# Reading an antibody interface on the Rho RNA-binding domain

The binder covers a patch of strands rich in aromatic and charged side chains, bordered by polar loops and a short helix. This surface belongs to the RNA-binding domain of transcription termination factor Rho from Streptobacillus moniliformis.

Target sequence: LIYSYGELDIINETYGFLRNTPQNIDVYVSNSQIKKFGLRQGDVIVGEVRKPLNDEKNFGLLKLIYVNGEK

Starting antibody Fv: VH: QVQLQQSGPRLVRPSQTLSLTCAISGDSVSTLKVSWNWIRQSPSRGLEWLGYTLLRSFWDNDYAVSVKSRITVNPDTSRNQFTLQLNSVTPEDTALYYCARDISDGSLGYWGQGTLVTVSS VL: QSALTQPASVSGSPGQSITISCTGTSSDLGDDNVVSWYQQHPDKAPKVLLYYDNKRASGVSSRFSGSKSGNTASLTISGLQAEDQADYHCSSIAYGPRYVFGGGTKLTVL

This is the structural model for those sequences.
């Protein structure tokens, strides 16, 4: 299990990236995850992530744990 | 009224570099958080997304695994356009190439007119 | 080999309904992936029909509808008309993000 945290940067009102992560690699956040949890630009998110696979560039958010310090 | 106008050669020889340009009107390539994409289409593979350039906190790029070692997509802010370079082409790169911009629903809402590129001796 | 699988062709008569399927892996077309559908007439660029699985783009007839269940998305066209004869492509935003497309379906209206 790998954990990460960062500030959500939403792209074109669809998907996003967690920025300023401890791994210094952005975490991809899908459109469905943003809609499911009502995430907004600038939210601070803590979650379980997976490492980039193959030629993937970013980590991927697997499970959301905290949004702005709240479960 | 975003419009994308493509230009570039129609014939490229094997082992050379395919270079295409997509000129933008009605928008800026530097518009934050929109992606500028290249897609190609062939009878055998259908539509195939190749890659994008995107301005967010930095100019960000990503590419399809199948071409990642050979492709570059670059913005050209001074001319308000973006380009595709595909190195070391083979006849398998023969296709109709499109540029496209995403829209706020995540789909590719604006497309260029297409450029048919043949890779042949 | 396309990331998403569509039938190569489908056909129907005017007034009928048809459905085009689009299937992918859980990573390409799963709970975290939204699906779009594009219509492409000969010698034209693709044009978005549906986004967010089932939302119609502006100006698109209510005869076009979409759904997604499991790892399969479906485009349904009711009341087929001659002008519906075209190629239809599904796509999703896969991890990364990276766009992935189906192989395309040629619809013939007989």
């Amino acid at each position: 299990l790998i954990y990460s945290y960062g500030e959500l940067d939403i792209i074109n009102e669809t998907y996003g990236f967690l920025r300023n992560t401890p791994q210094n690699i952005d975490v991809y956040v899908s459109n469905s995850q943003i809609k499911k949890f009502g995430l907004r630009q600038g939210d601070v998110i803590v979650g379980e992530v997976r490492k980039p696979l193959n030629d993937e560039k970013n980590f991927g958010l697997l499970k959301l744990i905290y949004v702005n310090g709240e479960k | 009224q975003v419009q994308l106008q493509q230009s570039g050669p129609r014939l490229v020889r094997p082992s050379q570099t395919l270079s295409l340009t997509c000129a933008i009107s009605g928008d800026s390539v530097s518009t934050l958080k929109v992606s500028w994409n290249w897609i190609r289409q062939s009878p055998s593979r259908g539509l195939e997304w190749l890659g994008y350039t995107l301005l967010r906190s930095f100019w960000d790029n990503d590419y399809a695994v199948s071409v990642k070692s050979r492709i570059t997509v670059n913005p050209d802010t001074s001319r308000n356009q973006f380009t595709l370079q595909l190195n070391s082409v083979t006849p398998e790169d023969t296709a109709l190439y499109y540029c496209a911009r995403d829209i706020s629903d995540g789909s590719l809402g604006y497309w260029g007119q297409g450029t048919l590129v043949t890779v042949s001796s | 080999q396309s990331a998403l699988t569509q039938p190569a062709s489908v056909s129907g008569s005017p007034g009928q309904s048809i459905t085009i399927s689009c299937t992918g892996t859980s990573s390409d077309l799963g709970d975290d992936n939204v699906v779009s559908w594009y219509q492409q007439h000969p010698d034209k660029a693709p044009k978005v029909l549906l986004y967010y699985d089932n939302k119609r783009a502006s100006g698109v007839s209510s005869r076009f509808s979409g759904s997604k269940s499991g790892n399969t998305a479906s485009l349904t066209i009711s009341g087929l008309q001659a002008e519906d004869q075209a190629d239809y492509h599904c796509s999703s935003i896969a991890y990364g993000p990276r766009y992935v497309f189906g192989g395309g379906t040629k619809l013939t209206v007989l």

All structures and outcomes here come from computation, and none from measurement. Numbering is sequential along each chain and follows no antibody scheme. Binder residues are marked heavy or light; all others belong to the target.

## CDR-H3 and the light-chain loops

Is the heavy S104K + light A94V variant predicted to bind worse than the starting design?

No, it is predicted to be about equivalent. Heavy Ser104 rests against target Glu13, whereas the lysine only grazes that loop, despite its complementary charge. Light position 94 skims target Tyr28 as either alanine or valine. The start remains the working design.

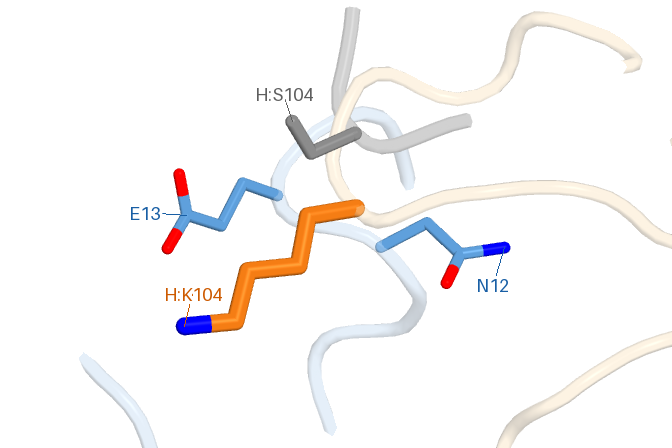
Heavy S104K beside target Asn12 and Glu13, with the old side chain gray, the new one orange and target residues blue. The close-ups each come from a single predicted structure, whose polar contacts are dashed; the description keeps to bonds found in a majority of the models.

Does heavy D105Q + light A94I strengthen or weaken the modelled complex?

It does neither, and is set aside. Heavy Asp105 hardly reaches target Thr14, while the glutamine hydrogen-bonds to Glu13 and, backbone to backbone, to Asn12. Heavy-chain contacts with target Ile11 are lost, perhaps offsetting those gains. Light Ile94 stays at the margin of Tyr28.

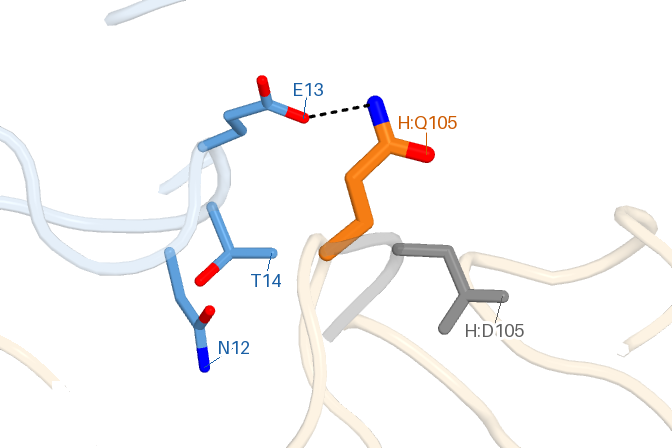
Heavy D105Q with target Asn12, Glu13 and Thr14.

Would ordering heavy D102S + light V34Y be expected to give a better binder?

No, about an equivalent one in prediction. Shortening heavy Asp102 to serine gives up a hydrogen bond to target Asn12. Light Val34 only brushes the target helix, while the larger tyrosine lies against Thr14. The changes may balance, and neither is kept.

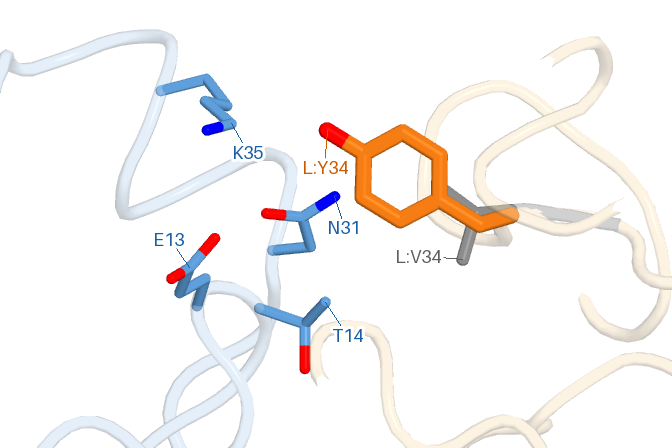
Light V34Y with target Glu13, Thr14, Asn31 and Lys35, the old binder overlaid on the new pose.

## CDR-H2 and CDR-L2

Would heavy S57Q + light Y52Q tighten or loosen the predicted grip?

It loosens it, so both mutations are dropped. Each glutamine replaces glancing contacts with a closer one: heavy Gln57 hydrogen-bonds to target Arg19, and light Gln52 settles against Thr14. Elsewhere, some contacts form and others break, so the contacts do not clearly explain the decline.

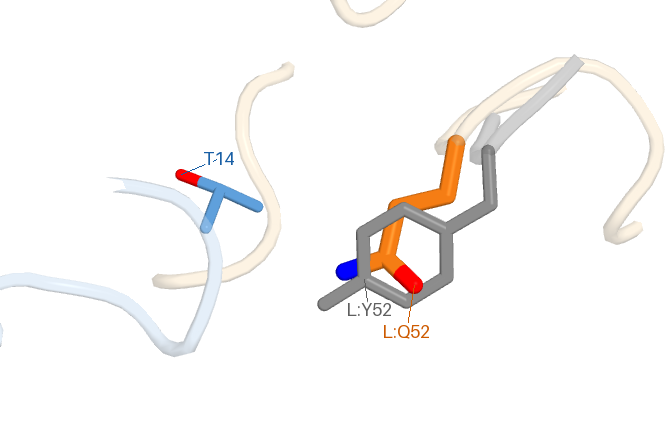
Light Y52Q with target Thr14, the old binder overlaid on the new pose.

## CDR-L3, CDR-H1 and CDR-L1

Relative to the working design, is light Y95H+P97G a tighter or a looser binder in the model?

Tighter, by prediction, and it becomes the working design. Light Tyr95 spreads across target Tyr28, Arg50, Glu56, Phe59 and Gly60. The smaller histidine keeps Tyr28, Glu56 and a bond to the Asn58 backbone, and hydrogen-bonds to Arg50. Light Gly97 gives up the proline's packing against target Tyr15, Phe17 and Tyr28. A less bulky, more flexible loop may sit more comfortably here, though the two mutations cannot be separated.

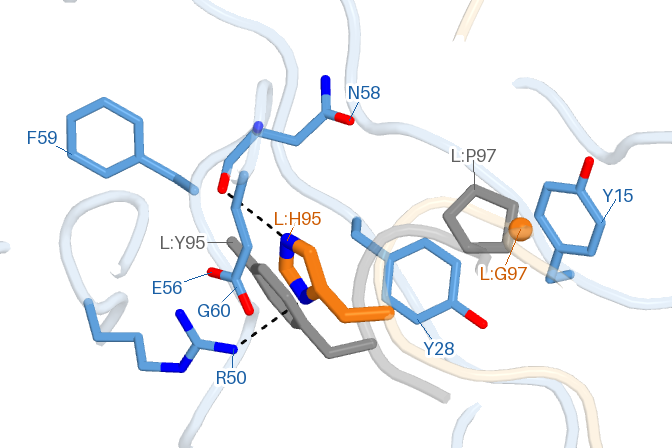
Light Y95H+P97G with target Tyr15, Tyr28, Arg50, Glu56, Asn58, Phe59 and Gly60.

Is there reason to worry about what heavy S35T + light A94V does to predicted binding?

No, binding is expected to improve, and both are carried forward. Heavy Ser35 has no steady contact, while threonine just reaches target Tyr15. Light position 94 loses a backbone hydrogen bond to Tyr28. These contacts do not explain the gain. Light A94V was also in an earlier neutral pair, so its partner or the altered loop may matter.

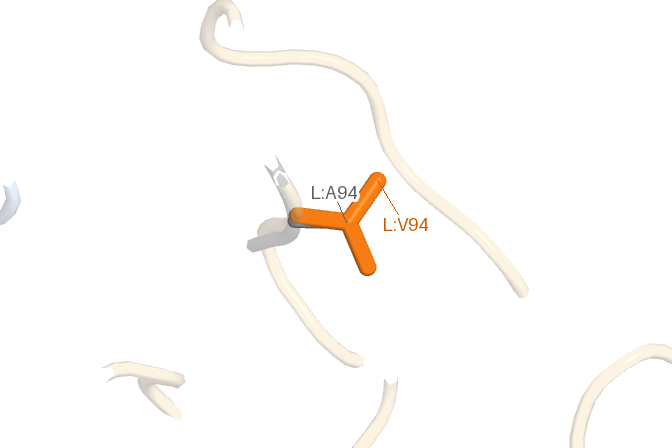
Light A94V, with no target residue near enough to draw.

Is the heavy K33A + light D32H variant predicted to bind worse than the working design?

Yes, it is predicted to be far worse, and is discarded. Heavy Lys33 forms a salt bridge with target Asp9, lies along Ile11 and shares a backbone hydrogen bond with Asn12. Light Asp32 hydrogen-bonds to Ser30. Alanine lacks the lysine's charge and reach, but the variant cannot be placed reliably on the target, and either mutation could be responsible.

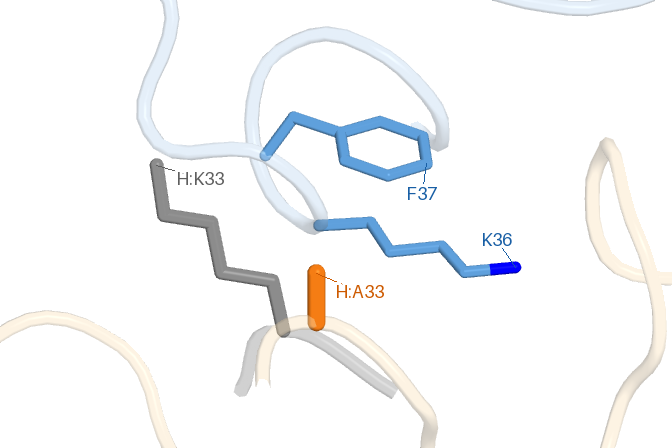
Heavy K33A with target Lys36 and Phe37, the old binder overlaid on the new pose.

Does light G96P+G97P strengthen or weaken the modelled complex?

It weakens it greatly, so the glycines stay. They touch the target only lightly, whereas light Pro96 meets Glu56 and light Pro97 regains Tyr15, Phe17 and Tyr28. Proline restricts the backbone, so the loop may lose a shape that matters more than this added packing.

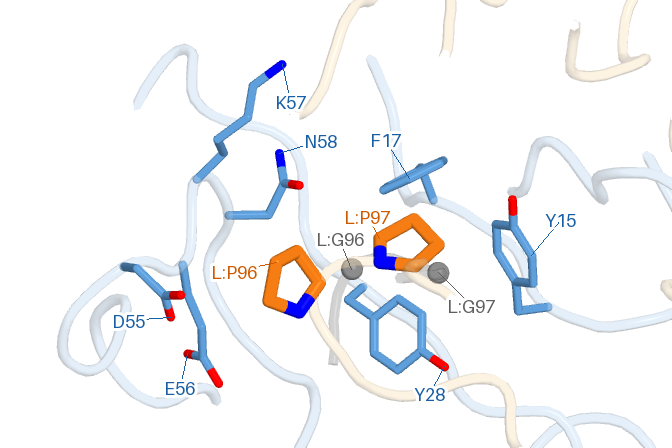
Light G96P+G97P with target Tyr15, Phe17, Tyr28 and Asp55 through Asn58.

## The Glu13 loop and the Tyr28 strand of the target

Would ordering heavy S104K + light V34A be expected to give a better binder?

No, predicted binding is about the same, and the working design stands. Heavy Lys104 keeps the serine's contact with target Glu13 and adds a salt bridge to it. Light Ala34 largely withdraws from Asn31, and heavy Arg56 loses its salt bridge to Asp26, possibly cancelling any benefit.

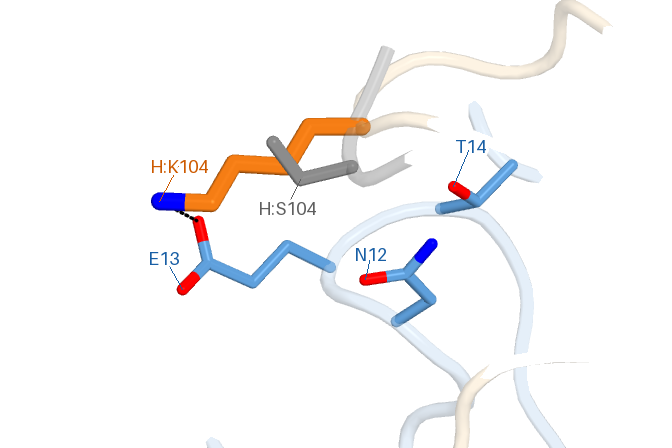
Heavy S104K with target Asn12, Glu13 and Thr14.

Would heavy D105N + light H95P tighten or loosen the predicted grip?

Likely neither, and the pair is not adopted. Heavy position 105 remains peripheral. Light Pro95 still rests on target Tyr28 but lacks the histidine's hydrogen bonds to Arg50 and Asn58. Those bonds may be dispensable, or new heavy-chain contacts with Asp9, Ile11 and Gln41 may compensate.

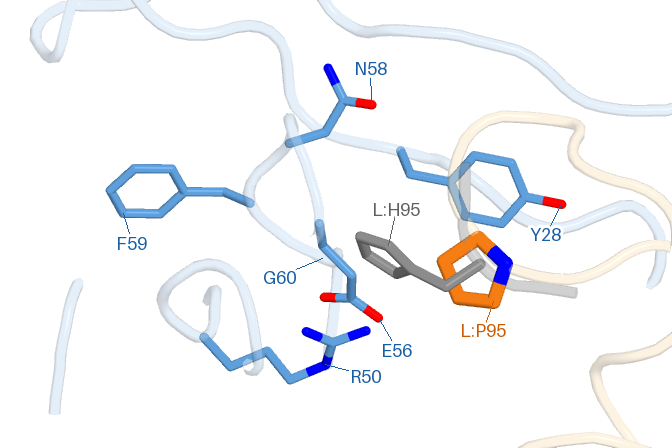
Light H95P with target Tyr28, Arg50, Glu56, Asn58, Phe59 and Gly60.

Relative to the working design, is light G96L+G97I a tighter or a looser binder in the model?

Far looser, by prediction, and it is rejected. The glycines skirt the target's aromatic patch around Tyr28, while the variant yields no trustworthy arrangement from which to read contacts. As with the prolines, the loop may need glycine's small size or backbone freedom.

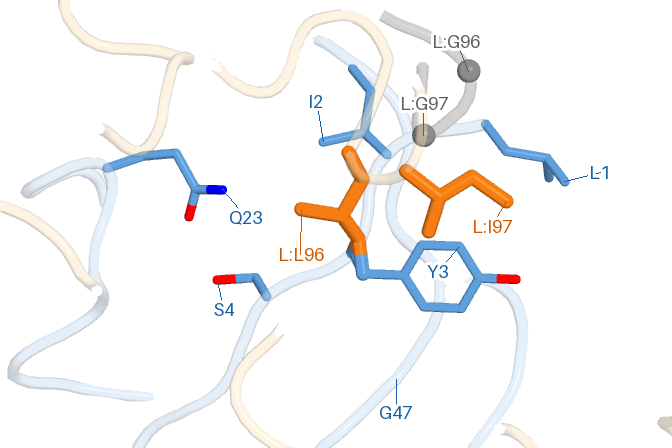
Light G96L+G97I with target Leu1 through Ser4, Gln23 and Gly47, the old binder overlaid on the new pose.

## CDR-H2, CDR-H3 and CDR-L3

Is there reason to worry about what heavy R56W+S104Q does to predicted binding?

Yes, binding is predicted to worsen sharply, and neither mutation is kept. Heavy Arg56 forms a salt bridge with target Asp26 while lying against the like-charged Arg19. Tryptophan keeps the Arg19 contact but cannot pair with the acid. Heavy Gln104 still meets Glu13 and adds a backbone bond to Thr14. The lost bridge alone is an incomplete explanation, since a neutral variant also lost it; the ring's bulk may contribute.

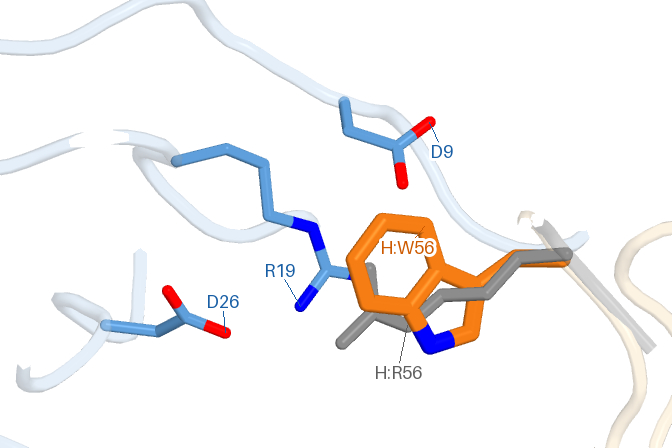
Heavy R56W with target Asp9, Arg19 and Asp26.

Is the heavy I103G+S104K variant predicted to bind worse than the working design?

No, it is predicted to bind better, and becomes the working design. Heavy Ile103 scarcely touches target Asn12, and the glycine has no steady contact. Heavy Lys104 lies against Glu13, as the serine did. Nearby, heavy Gly106 gains a backbone bond to Thr14, while heavy Asp102 loses its bond to Asn12. Heavy S104K brought no gain with other partners, so this combination may help by letting CDR-H3 resettle.

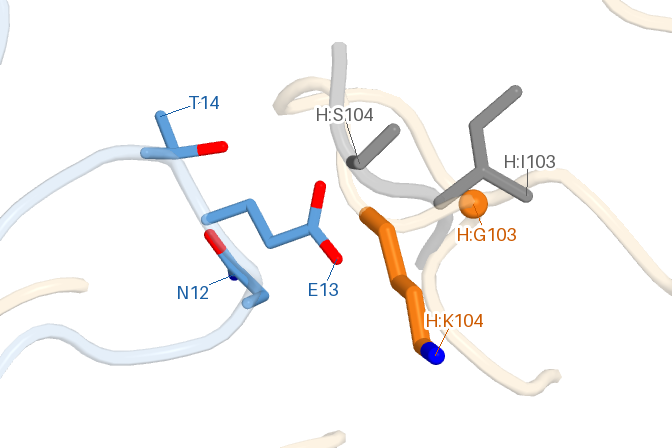
Heavy I103G+S104K with target Asn12, Glu13 and Thr14.

Does heavy D102Q + light H95W strengthen or weaken the modelled complex?

It weakens it greatly, and is dropped. Heavy position 102 rests on target Asn12 either way. Light Trp95 covers Tyr28, Arg50 and Gly60 without the histidine's hydrogen bonds, and the salt bridge from heavy Asp62 to Lys57 disappears. Proline lost those hydrogen bonds without a net penalty, so added bulk at either mutated position is a more plausible cause.

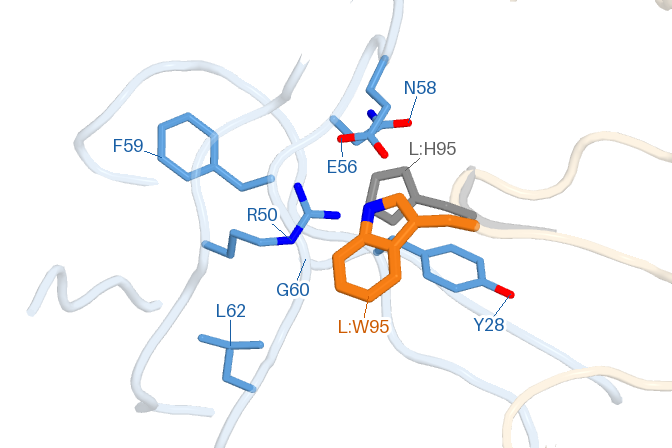
Light H95W with target Tyr28, Arg50, Glu56, Asn58, Phe59, Gly60 and Leu62.

Would ordering heavy D105N + light V94T be expected to give a better binder?

No, a roughly equivalent one by prediction, so the working design is unchanged. Heavy Asn105 turns a faint contact with target Asn12 into backbone hydrogen bonding, and light Thr94 grazes Tyr28 as valine does. The extra bonds bring no evident benefit.

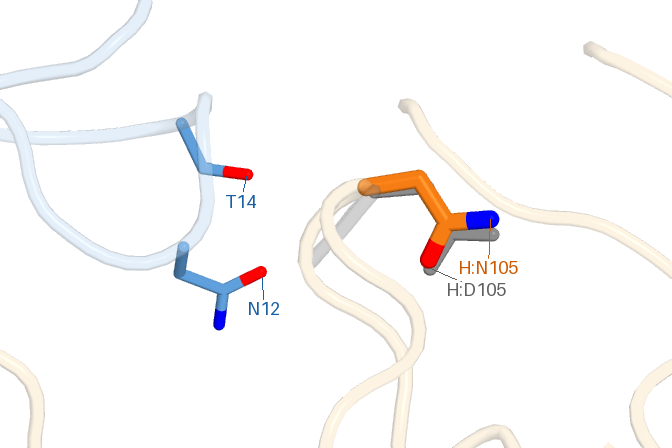
Heavy D105N with target Asn12 and Thr14.

## The whole interface

The best design carries heavy S35T+I103G+S104K and light A94V+Y95H+P97G. It is predicted to bind far better than the start, and its interface is modelled with confidence.

Final sequence: VH: QVQLQQSGPRLVRPSQTLSLTCAISGDSVSTLKVTWNWIRQSPSRGLEWLGYTLLRSFWDNDYAVSVKSRITVNPDTSRNQFTLQLNSVTPEDTALYYCARDGKDGSLGYWGQGTLVTVSS VL: QSALTQPASVSGSPGQSITISCTGTSSDLGDDNVVSWYQQHPDKAPKVLLYYDNKRASGVSSRFSGSKSGNTASLTISGLQAEDQADYHCSSIVHGGRYVFGGGTKLTVL

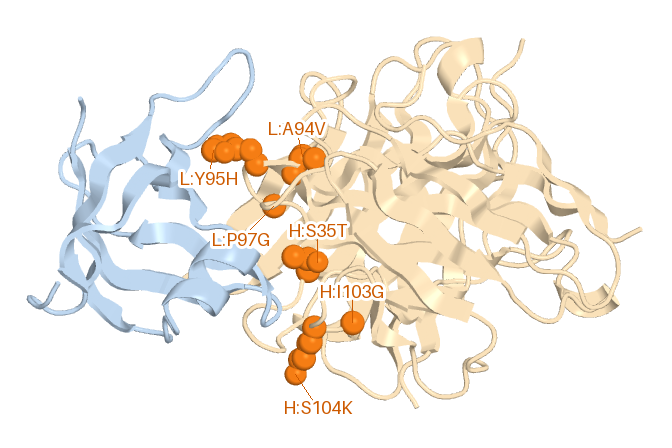
The final complex, with the target pale blue, the binder pale orange and side chains that differ from the start as orange spheres.

The predictions favor complementary charges on the heavy chain: heavy Lys33 against target Asp9, heavy Arg56 against Asp26 and heavy Asp62 against Lys57. Heavy Leu54 supplies a hydrophobic contact with Ile11, and light Asp32 offers hydrogen bonds to Ser30 and Ser32.

Over target Tyr28, they favor a compact residue at light 95, such as histidine, followed by glycines at light 96 and 97. Beside target Glu13, they favor heavy Gly103 together with heavy Lys104. The small branched pair of heavy Thr35 and light Val94 also helps, while light 94 and heavy 105 tolerate several side chains.

They disfavor stiffening or enlarging the light-chain glycine pair, and the combinations that remove heavy Lys33 and light Asp32, put glutamine at heavy 57 and light 52, or bring tryptophan to heavy 56 or light 95. Because every variant changes two residues, lessons about single positions remain inferences. On this surface, added contact alone is a poor guide to predicted binding.